The target was a bacterial transcriptional repressor, possibly a single domain of it.

Target sequence: MIQRAGIDMTTKVQREAIVQELRRRGIRVTAQRVAVAEAILGTAEHLTVQEIYQRVCRHLPHITMGTIYNTLEVLMAKGLIQPLPFPGGTRYDTDPTPHVNVLCIRCGQVCDLHDDGGYLERLAELASQRTGFQPLSQQVAIYALCPSCRPR

Starting minibinder: MTEEERKGRILWASEADFLARNGILRLQLKLAEDGGDAAEAARVRGLKDANYQAFLRIVDSLQ

Backbone model:
């Protein structure tokens, strides 16, 4: 099996996929937006803005925090990411499927609990039935202590 | 408190405030767009931009 010399096929395929996803969502593509989107959408980690900056500035050393926040705003507006408020810095969630974030208030570890059973939809339906309000959005976080931080 | 620590505290508080307002404005925008209310959608886009630009001014001031 022969790979192209001097070219990382995995990185090129990932970049093309990011560009395609941005275009599908109606997001104007720029080199800076692609770099930021690669950093955050290319990982399952819940990154802070500082962590995104550190990853992007290795390739684009003149990137500004303003450009990073601009890109994050566009991604949030199009539903590609959601903010997870946390003392000491917002983390960003990139999983579009129904899930609950379980956050350790001591160390900041985040574990995602996927809602394969439809519980989040049922909760929204209950809220509508009990209050008469029309649900428009739902994001559920459980604040906890992870196994390493919990008392015995 | 170091200057870096002070800037960090200001940044995260400002970020939290921006995201809270922006989250509601995003839902208002989607509701206006889904309902075909172009005037309301334009109004909300203006508010979102103003909220964002105010936040960016804070970010730039901390550089």
């Amino acid at each position: 099996m022969i790979q192209r010399a001097g070219i990382d096929m995995t990185t090129k395929v990932q970049r093309e996929a990011i560009v395609q996803e941005l275009r599908r969502r109606g997001i104007r593509v720029t080199a800076q937006r692609v770099a930021v989107a690669e950093a955050i959408l290319g990982t399952a980690e819940h990154l802070t803005v500082q962590e995104i900056y550190q990853r992007v500035c290795r390739h684009l050393p003149h990137i500004t925090m303003g450009t990073i926040y601009n890109t994050l705003e566009v991604l949030m507006a199009k539903g590609l990411i959601q903010p997870l408020p946390f003392p000491g810095g917002t983390r960003y969630d990139t999983d579009p499927t129904p899930h609950v974030n379980v956050l350790c208030i001591r160390c900041g570890q985040v574990c995602d609990l996927h809602d394969d059973g439809g519980y989040l939809e049922r909760l929204a339906e209950l809220a509508s039935q009990r209050t008469g309000f029309q649900p428009l959005s739902q994001q559920v976080a459980i604040y906890a202590l992870c196994p390493s931080c919990r008392p015995r | 408190m170091t200057e870096e620590e002070r800037k960090g505290r200001i940044l995260w508080a400002s970020e939290a405030d921006f995201l809270a307002r922006n989250g509601i404005l995003r839902l208002q925008l989607k509701l206006a767009e889904d309902g075909g209310d172009a005037a309301e959608a334009a109004r909300v886009r203006g508010l979102k931009d103003a909220n964002y630009q105010a936040f960016l001014r804070i970010v730039d001031s901390l550089q």

Every structure and binding effect described here was predicted by computation, not measured.

## Round 1: position 27

For leucine 27 to isoleucine, the predicted binding verdict was neutral. In the binder's first helix, either side chain rested against target Leu136 and Ser137, suggesting that this patch accepted both hydrophobic shapes. Binder Arg26 also gained a salt bridge to target Glu73, but the mutation was not kept.

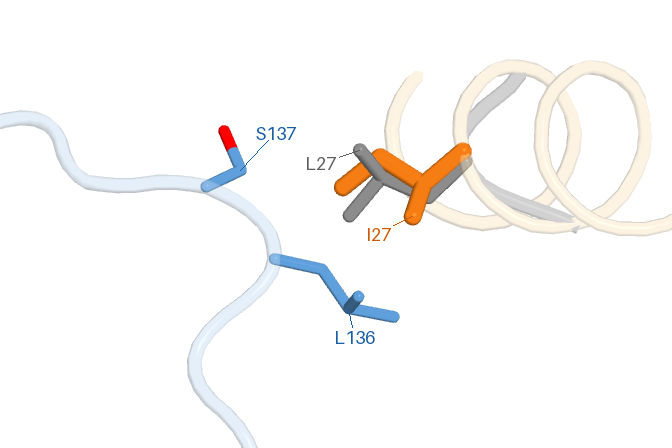
Leucine 27 to isoleucine beside target Leu136 and Ser137, with the old side chain gray, the new one orange and target residues blue. The close-ups each come from a single predicted structure, whose polar contacts are dashed; some don't hold up in repeat predictions, and the text doesn't count them.

## Round 2: position 22

Modelled binding of the asparagine 22 to serine variant was level with the best design so far. Asn22, in the first helix, had hydrogen-bonded to target Glu73, which the shorter serine only grazed. That bond apparently mattered little, and asparagine stayed.

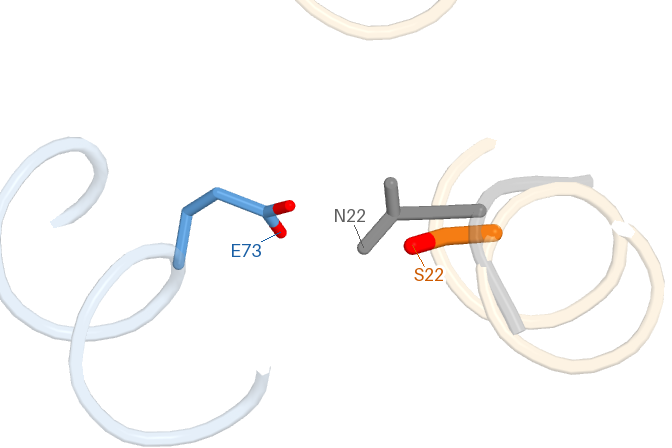
Asparagine 22 to serine beside target Glu73.

## Round 3: position 27

The binder bearing leucine 27 to lysine was predicted to engage the target less tightly than the best design so far. It could not be placed reliably, leaving its contacts unknown. A charged side chain plausibly suited target Leu136 less well than leucine or isoleucine did, and Leu27 was retained.

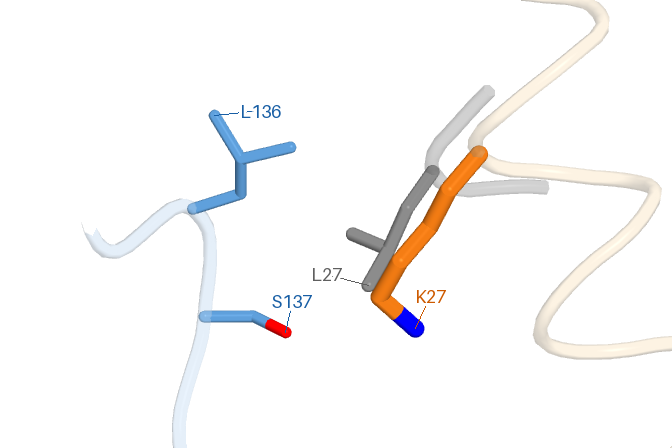
Leucine 27 to lysine near target Leu136 and Ser137.

## Round 4: positions 22 and 55

For asparagine 22 to lysine with phenylalanine 55 to tyrosine, the computed binding verdict was unfavorable. Binder Asn22 had bonded to target Glu73, while Phe55, in the second helix, had leaned on target Tyr69. No dependable arrangement emerged for the variant, and both mutations were dropped without either being singled out.

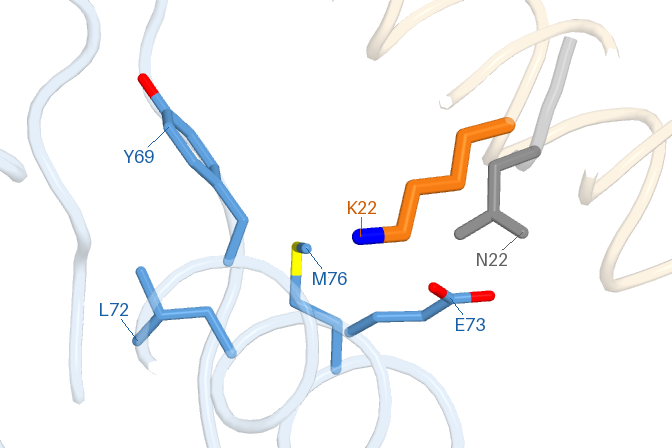
Asparagine 22 to lysine near target Tyr69, Leu72, Glu73 and Met76.

## Round 5: position 52

Predicted binding of the tyrosine 52 to phenylalanine variant showed a large gain over the best design so far. Tyr52, in the second helix, had touched target Asn70 and hydrogen-bonded to its backbone. Phenylalanine lay against target Tyr69, Asn70 and Glu73, and binder Leu11 now reached Tyr69 too. Removing the hydroxyl probably freed the ring to settle into broader packing, worth more than the lost bond. Phe52 was carried forward.

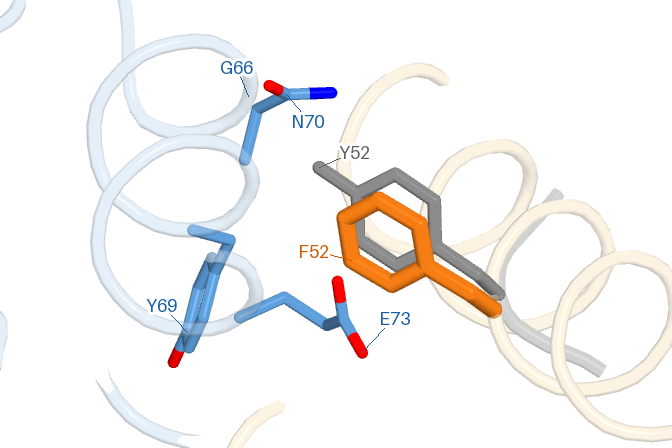
Tyrosine 52 to phenylalanine among target Gly66, Tyr69, Asn70 and Glu73.

## Round 6: positions 15 and 55

With glutamate 15 to phenylalanine and phenylalanine 55 to aspartate, the binder was expected to hold the target far less tightly. Binder Glu15, in the first helix, had hydrogen-bonded to target Tyr69 and Thr90, and Phe55 had packed against Tyr69. The variant's placement was uncertain. Losing either the hydrogen-bonding carboxylate or the ring at 55 could have been responsible, and neither mutation was kept.

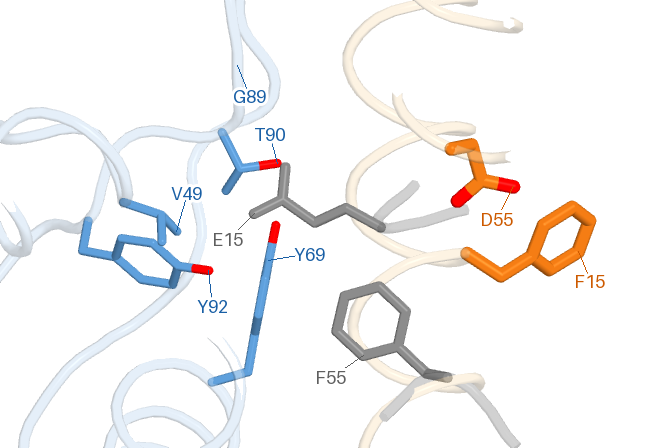
Glutamate 15 to phenylalanine and phenylalanine 55 to aspartate near target Tyr69, Thr90 and Tyr92.

## Round 7: positions 8 and 12

For glycine 8 to leucine with tryptophan 12 to glutamine, both in the first helix, the predicted binding verdict was favorable. Leu8 reached target Gln50, where glycine had made no lasting contact. Trp12 had lain along the target loop from Pro87 to Gly89; Gln12 touched Gly88 and Gly89 and hydrogen-bonded to the Gly88 backbone. Binder Glu15 lost its bond to target Thr90.

Added packing, leucine's greater helix preference or the new backbone bond might each have helped, but their shares could not be separated. Both mutations were carried forward.

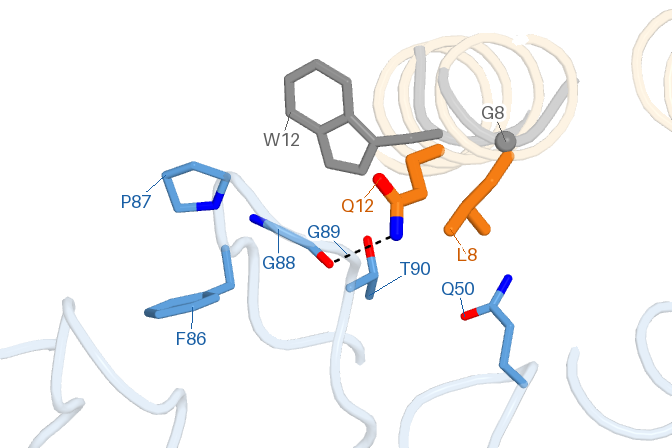
Glycine 8 to leucine and tryptophan 12 to glutamine near target Gln50, Pro87, Gly88 and Gly89.

## Round 8: position 15

Computed binding of the glutamate 15 to glutamine variant showed a large loss against the best design so far. Glutamine still touched target Tyr69 and bonded to target Tyr92, but the hydrogen bond to Tyr69 was gone. Because the side chains are similar in size, the charged carboxylate, a stronger acceptor for tyrosine hydroxyls, seemed to be what mattered. Glu15 stayed.

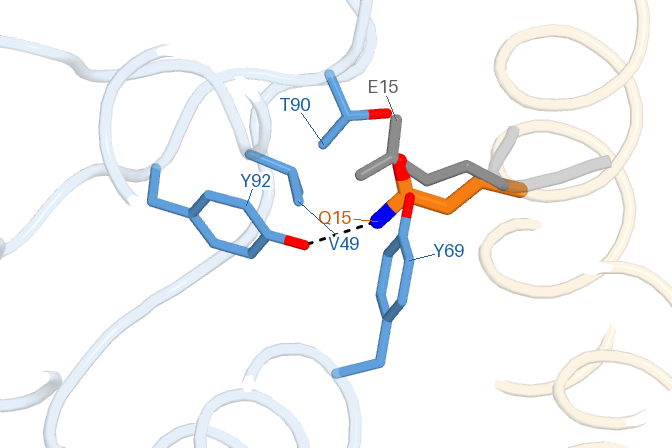
Glutamate 15 to glutamine among target Val49, Tyr69, Thr90 and Tyr92.

## Round 9: positions 12 and 55

The binder bearing glutamine 12 to histidine and phenylalanine 55 to lysine was predicted to engage the target much more weakly. No trustworthy bound structure resulted. Histidine may have disrupted the bond to target Gly88, or lysine may have been a poor substitute for a ring against target Tyr69. The pair was discarded.

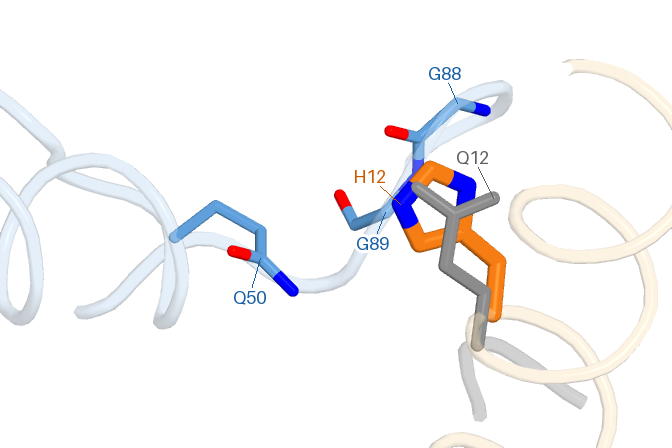
Glutamine 12 to histidine near target Gln50, Gly88 and Gly89.

## Round 10: position 11

For leucine 11 to tyrosine, the modelled binding verdict was strongly unfavorable. This first-helix position kept its contact with target Tyr69 and added target Met65, while binder Asn22 gained a hydrogen bond to target Glu73. These contacts did not explain the loss, though the larger ring may have crowded the site. Leu11 was retained.

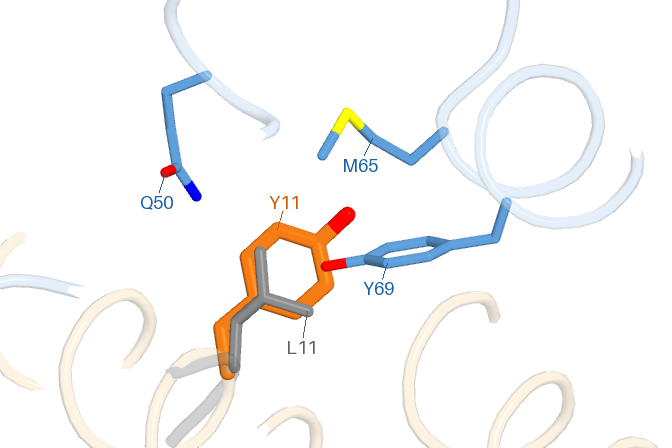
Leucine 11 to tyrosine beside target Gln50, Met65 and Tyr69.

## Round 11: positions 18 and 26

With phenylalanine 18 to arginine and arginine 26 to asparagine, both in the first helix, predicted binding fell far below the best design so far. Phe18 had only brushed target Glu73; Arg18 formed a salt bridge with it, while binder Lys48 lost its own. Asn26 gave up arginine's hydrogen bond to the target Met76 backbone. The new bridge may simply have replaced an existing one, but blame could not be divided, and neither mutation was kept.

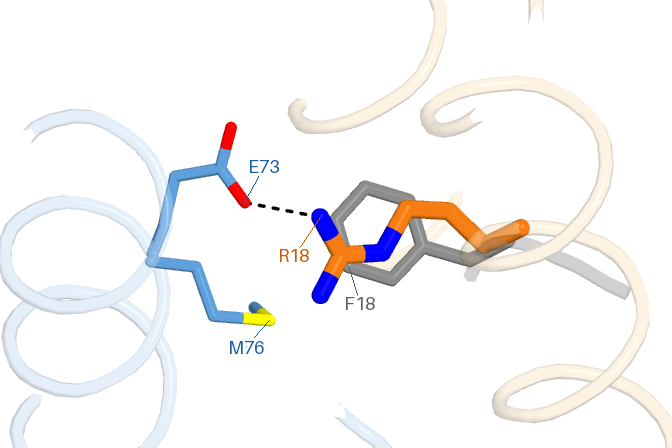
Phenylalanine 18 to arginine beside target Glu73 and Met76.

## Round 12: position 63

The binder bearing glutamine 63 to glutamate was predicted to engage the target about as tightly as the best design so far. This terminal residue went from skimming target Met65 to making no consistent contact, so it was probably too peripheral to matter. Gln63 stayed.

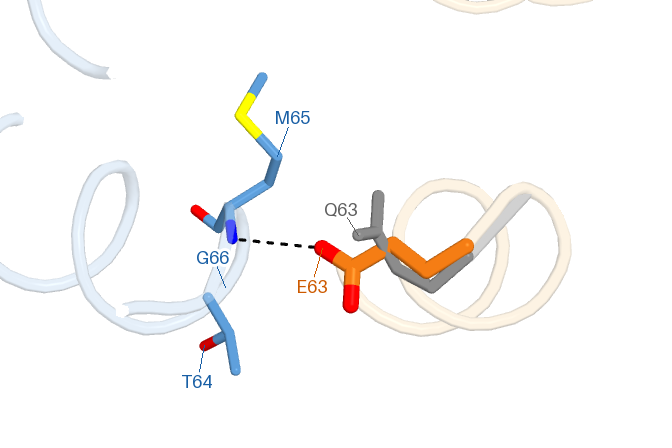
Glutamine 63 to glutamate near target Thr64, Met65 and Gly66.

## Round 13: positions 52 and 59

For phenylalanine 52 to serine with valine 59 to isoleucine, the computed binding verdict was heavily unfavorable. Serine lost the ring's contacts with target Tyr69, Asn70 and Glu73, whereas Ile59, further along the second helix, met target Met65 and Tyr69 as valine had. Binder Leu8 and Leu11 lost their packing, Arg26 reached target Ala77, and Glu15 traded its bond to target Tyr92 for one to the Thr90 backbone. The missing ring seemed the likelier cause, though it was not isolated. Both mutations were dropped.

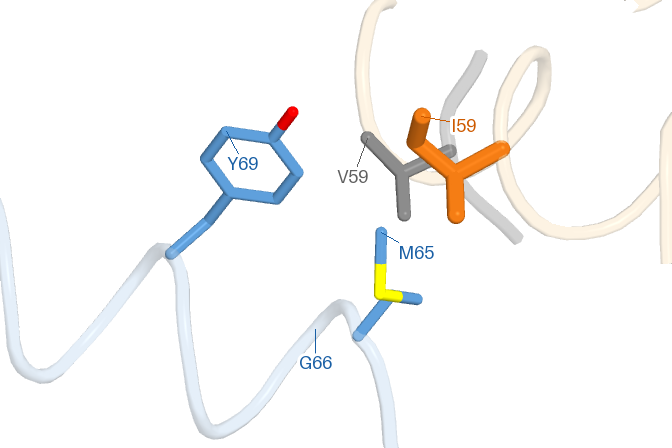
Valine 59 to isoleucine beside target Met65, Gly66 and Tyr69.

## Round 14: position 18

Modelled binding of the phenylalanine 18 to tryptophan variant showed a gain over the best design so far. Where phenylalanine had scarcely reached target Glu73, tryptophan spread across Tyr69, Glu73 and Met76. The larger indole apparently filled enough space to outweigh the loss of the salt bridge from binder Lys48 to target Glu73. Trp18 was carried forward.

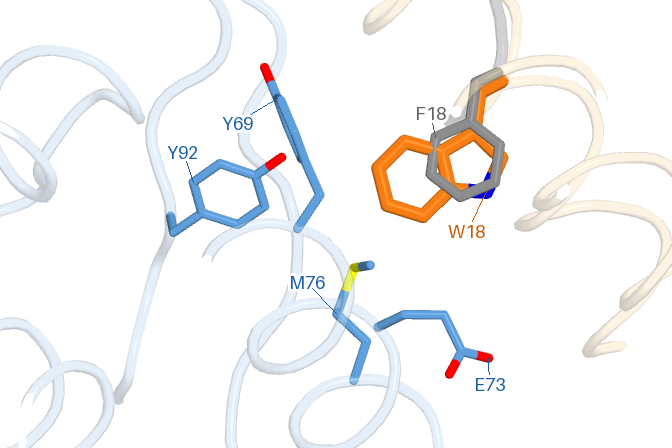
Phenylalanine 18 to tryptophan among target Tyr69, Glu73, Met76 and Tyr92.

## Round 15: position 18

With tryptophan 18 to leucine, the binder was expected to hold the target far less tightly. Leucine made no stable target contact, and binder Leu27 lost touch with target Leu136. The binder's Lys48 salt bridge returned without rescuing the result, suggesting that reach at position 18 counted for more. Trp18 stayed.

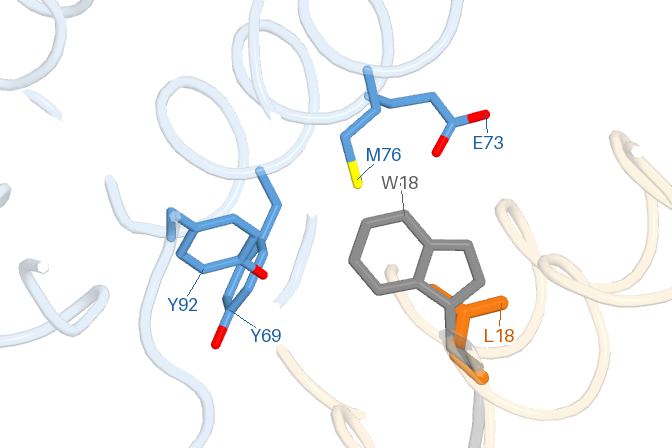
Tryptophan 18 to leucine near target Tyr69, Glu73, Met76 and Tyr92.

## Round 16: positions 52 and 55

For phenylalanine 52 to tryptophan with phenylalanine 55 to glutamate, the predicted binding verdict was strongly unfavorable. Trp52 preserved the contacts with target Tyr69, Asn70 and Glu73, but Glu55 lost phenylalanine's hold on Tyr69. This pointed toward position 55, although excess bulk at 52 could not be excluded. Neither mutation was kept.

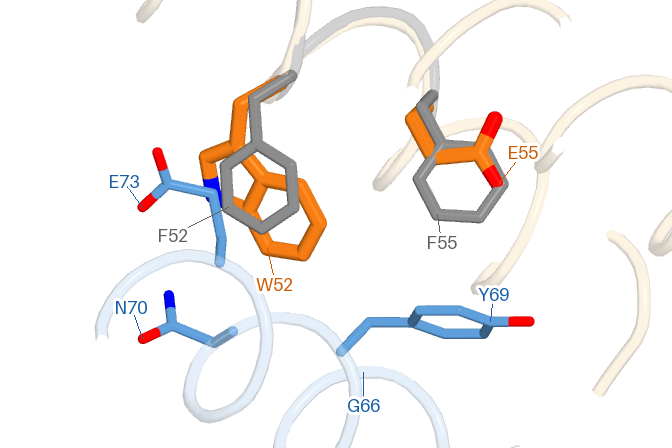
Phenylalanine 52 to tryptophan and phenylalanine 55 to glutamate near target Gly66, Tyr69, Asn70 and Glu73.

## Round 17: positions 18 and 31

With tryptophan 18 to tyrosine and leucine 31 to tryptophan, computed binding fell below the best design so far. Tyr18 lost target Tyr69 and only grazed Glu73 and Met76. Trp31, in the first helix, kept leucine's contact with target Leu136 and added Gln134. Binder Leu27 lost Leu136, and binder Lys48 regained its salt bridge. The smaller ring at 18 plausibly contributed, in line with earlier variants there, and both mutations were dropped.

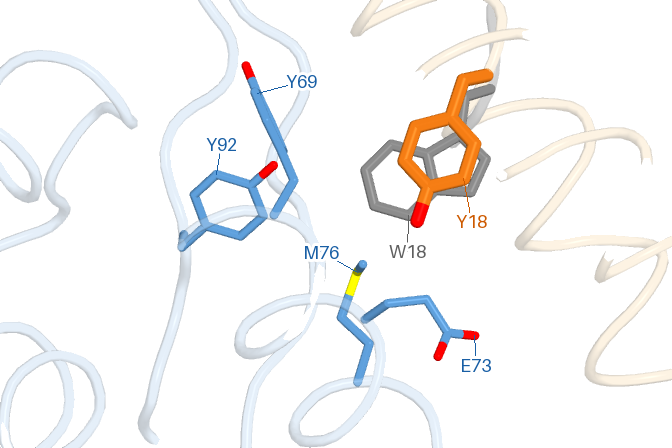
Tryptophan 18 to tyrosine near target Tyr69, Glu73, Met76 and Tyr92.

## Round 18: position 19

The binder bearing leucine 19 to isoleucine was predicted to engage the target about as tightly as the best design so far. This first-helix position still met target Pro83, Thr90 and Tyr92 but lost Met76, while binder Gln12 gained packing against target Gly88. The site seemed to tolerate either branching pattern, and Leu19 stayed.

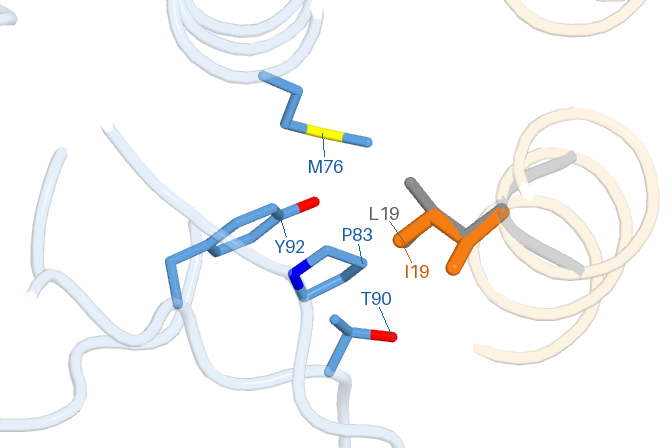
Leucine 19 to isoleucine among target Met76, Pro83, Thr90 and Tyr92.

## The resulting design

The best design overall came from round 14 and was predicted to bind far better than the start. It carried glycine 8 to leucine, tryptophan 12 to glutamine, phenylalanine 18 to tryptophan and tyrosine 52 to phenylalanine.

Final sequence: MTEEERKLRILQASEADWLARNGILRLQLKLAEDGGDAAEAARVRGLKDANFQAFLRIVDSLQ

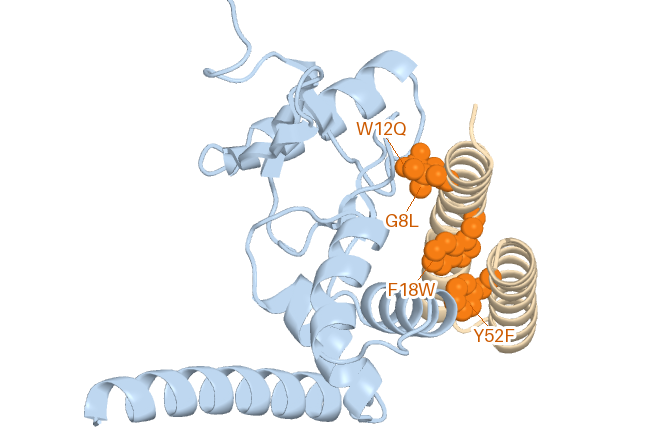
The whole final complex, with the target pale blue, the binder pale orange and side chains that differ from the start as orange spheres.

The predictions favored a binder that surrounded target Tyr69 from both helices, using positions 11, 15, 18, 52, 55 and 59. Single mutations gave the clearest preferences: glutamate at 15 to bond with target Tyr69 and Tyr92, tryptophan at 18 to span Tyr69, Glu73 and Met76, phenylalanine over tyrosine at 52, and leucine over tyrosine at 11. Every variant replacing binder Phe55 fared worse, though always alongside another mutation.

Around that core, the predictions favored binder Leu8 and Gln12 as a pair, facing target Gln50 and Gly88, and accepted leucine or isoleucine at 19 and 27. They disfavored neutralizing Glu15, shrinking Trp18 or placing lysine at 27. Near target Asn70 and Glu73, they tended to reward well-fitted aromatic packing above additional hydrogen bonds or salt bridges.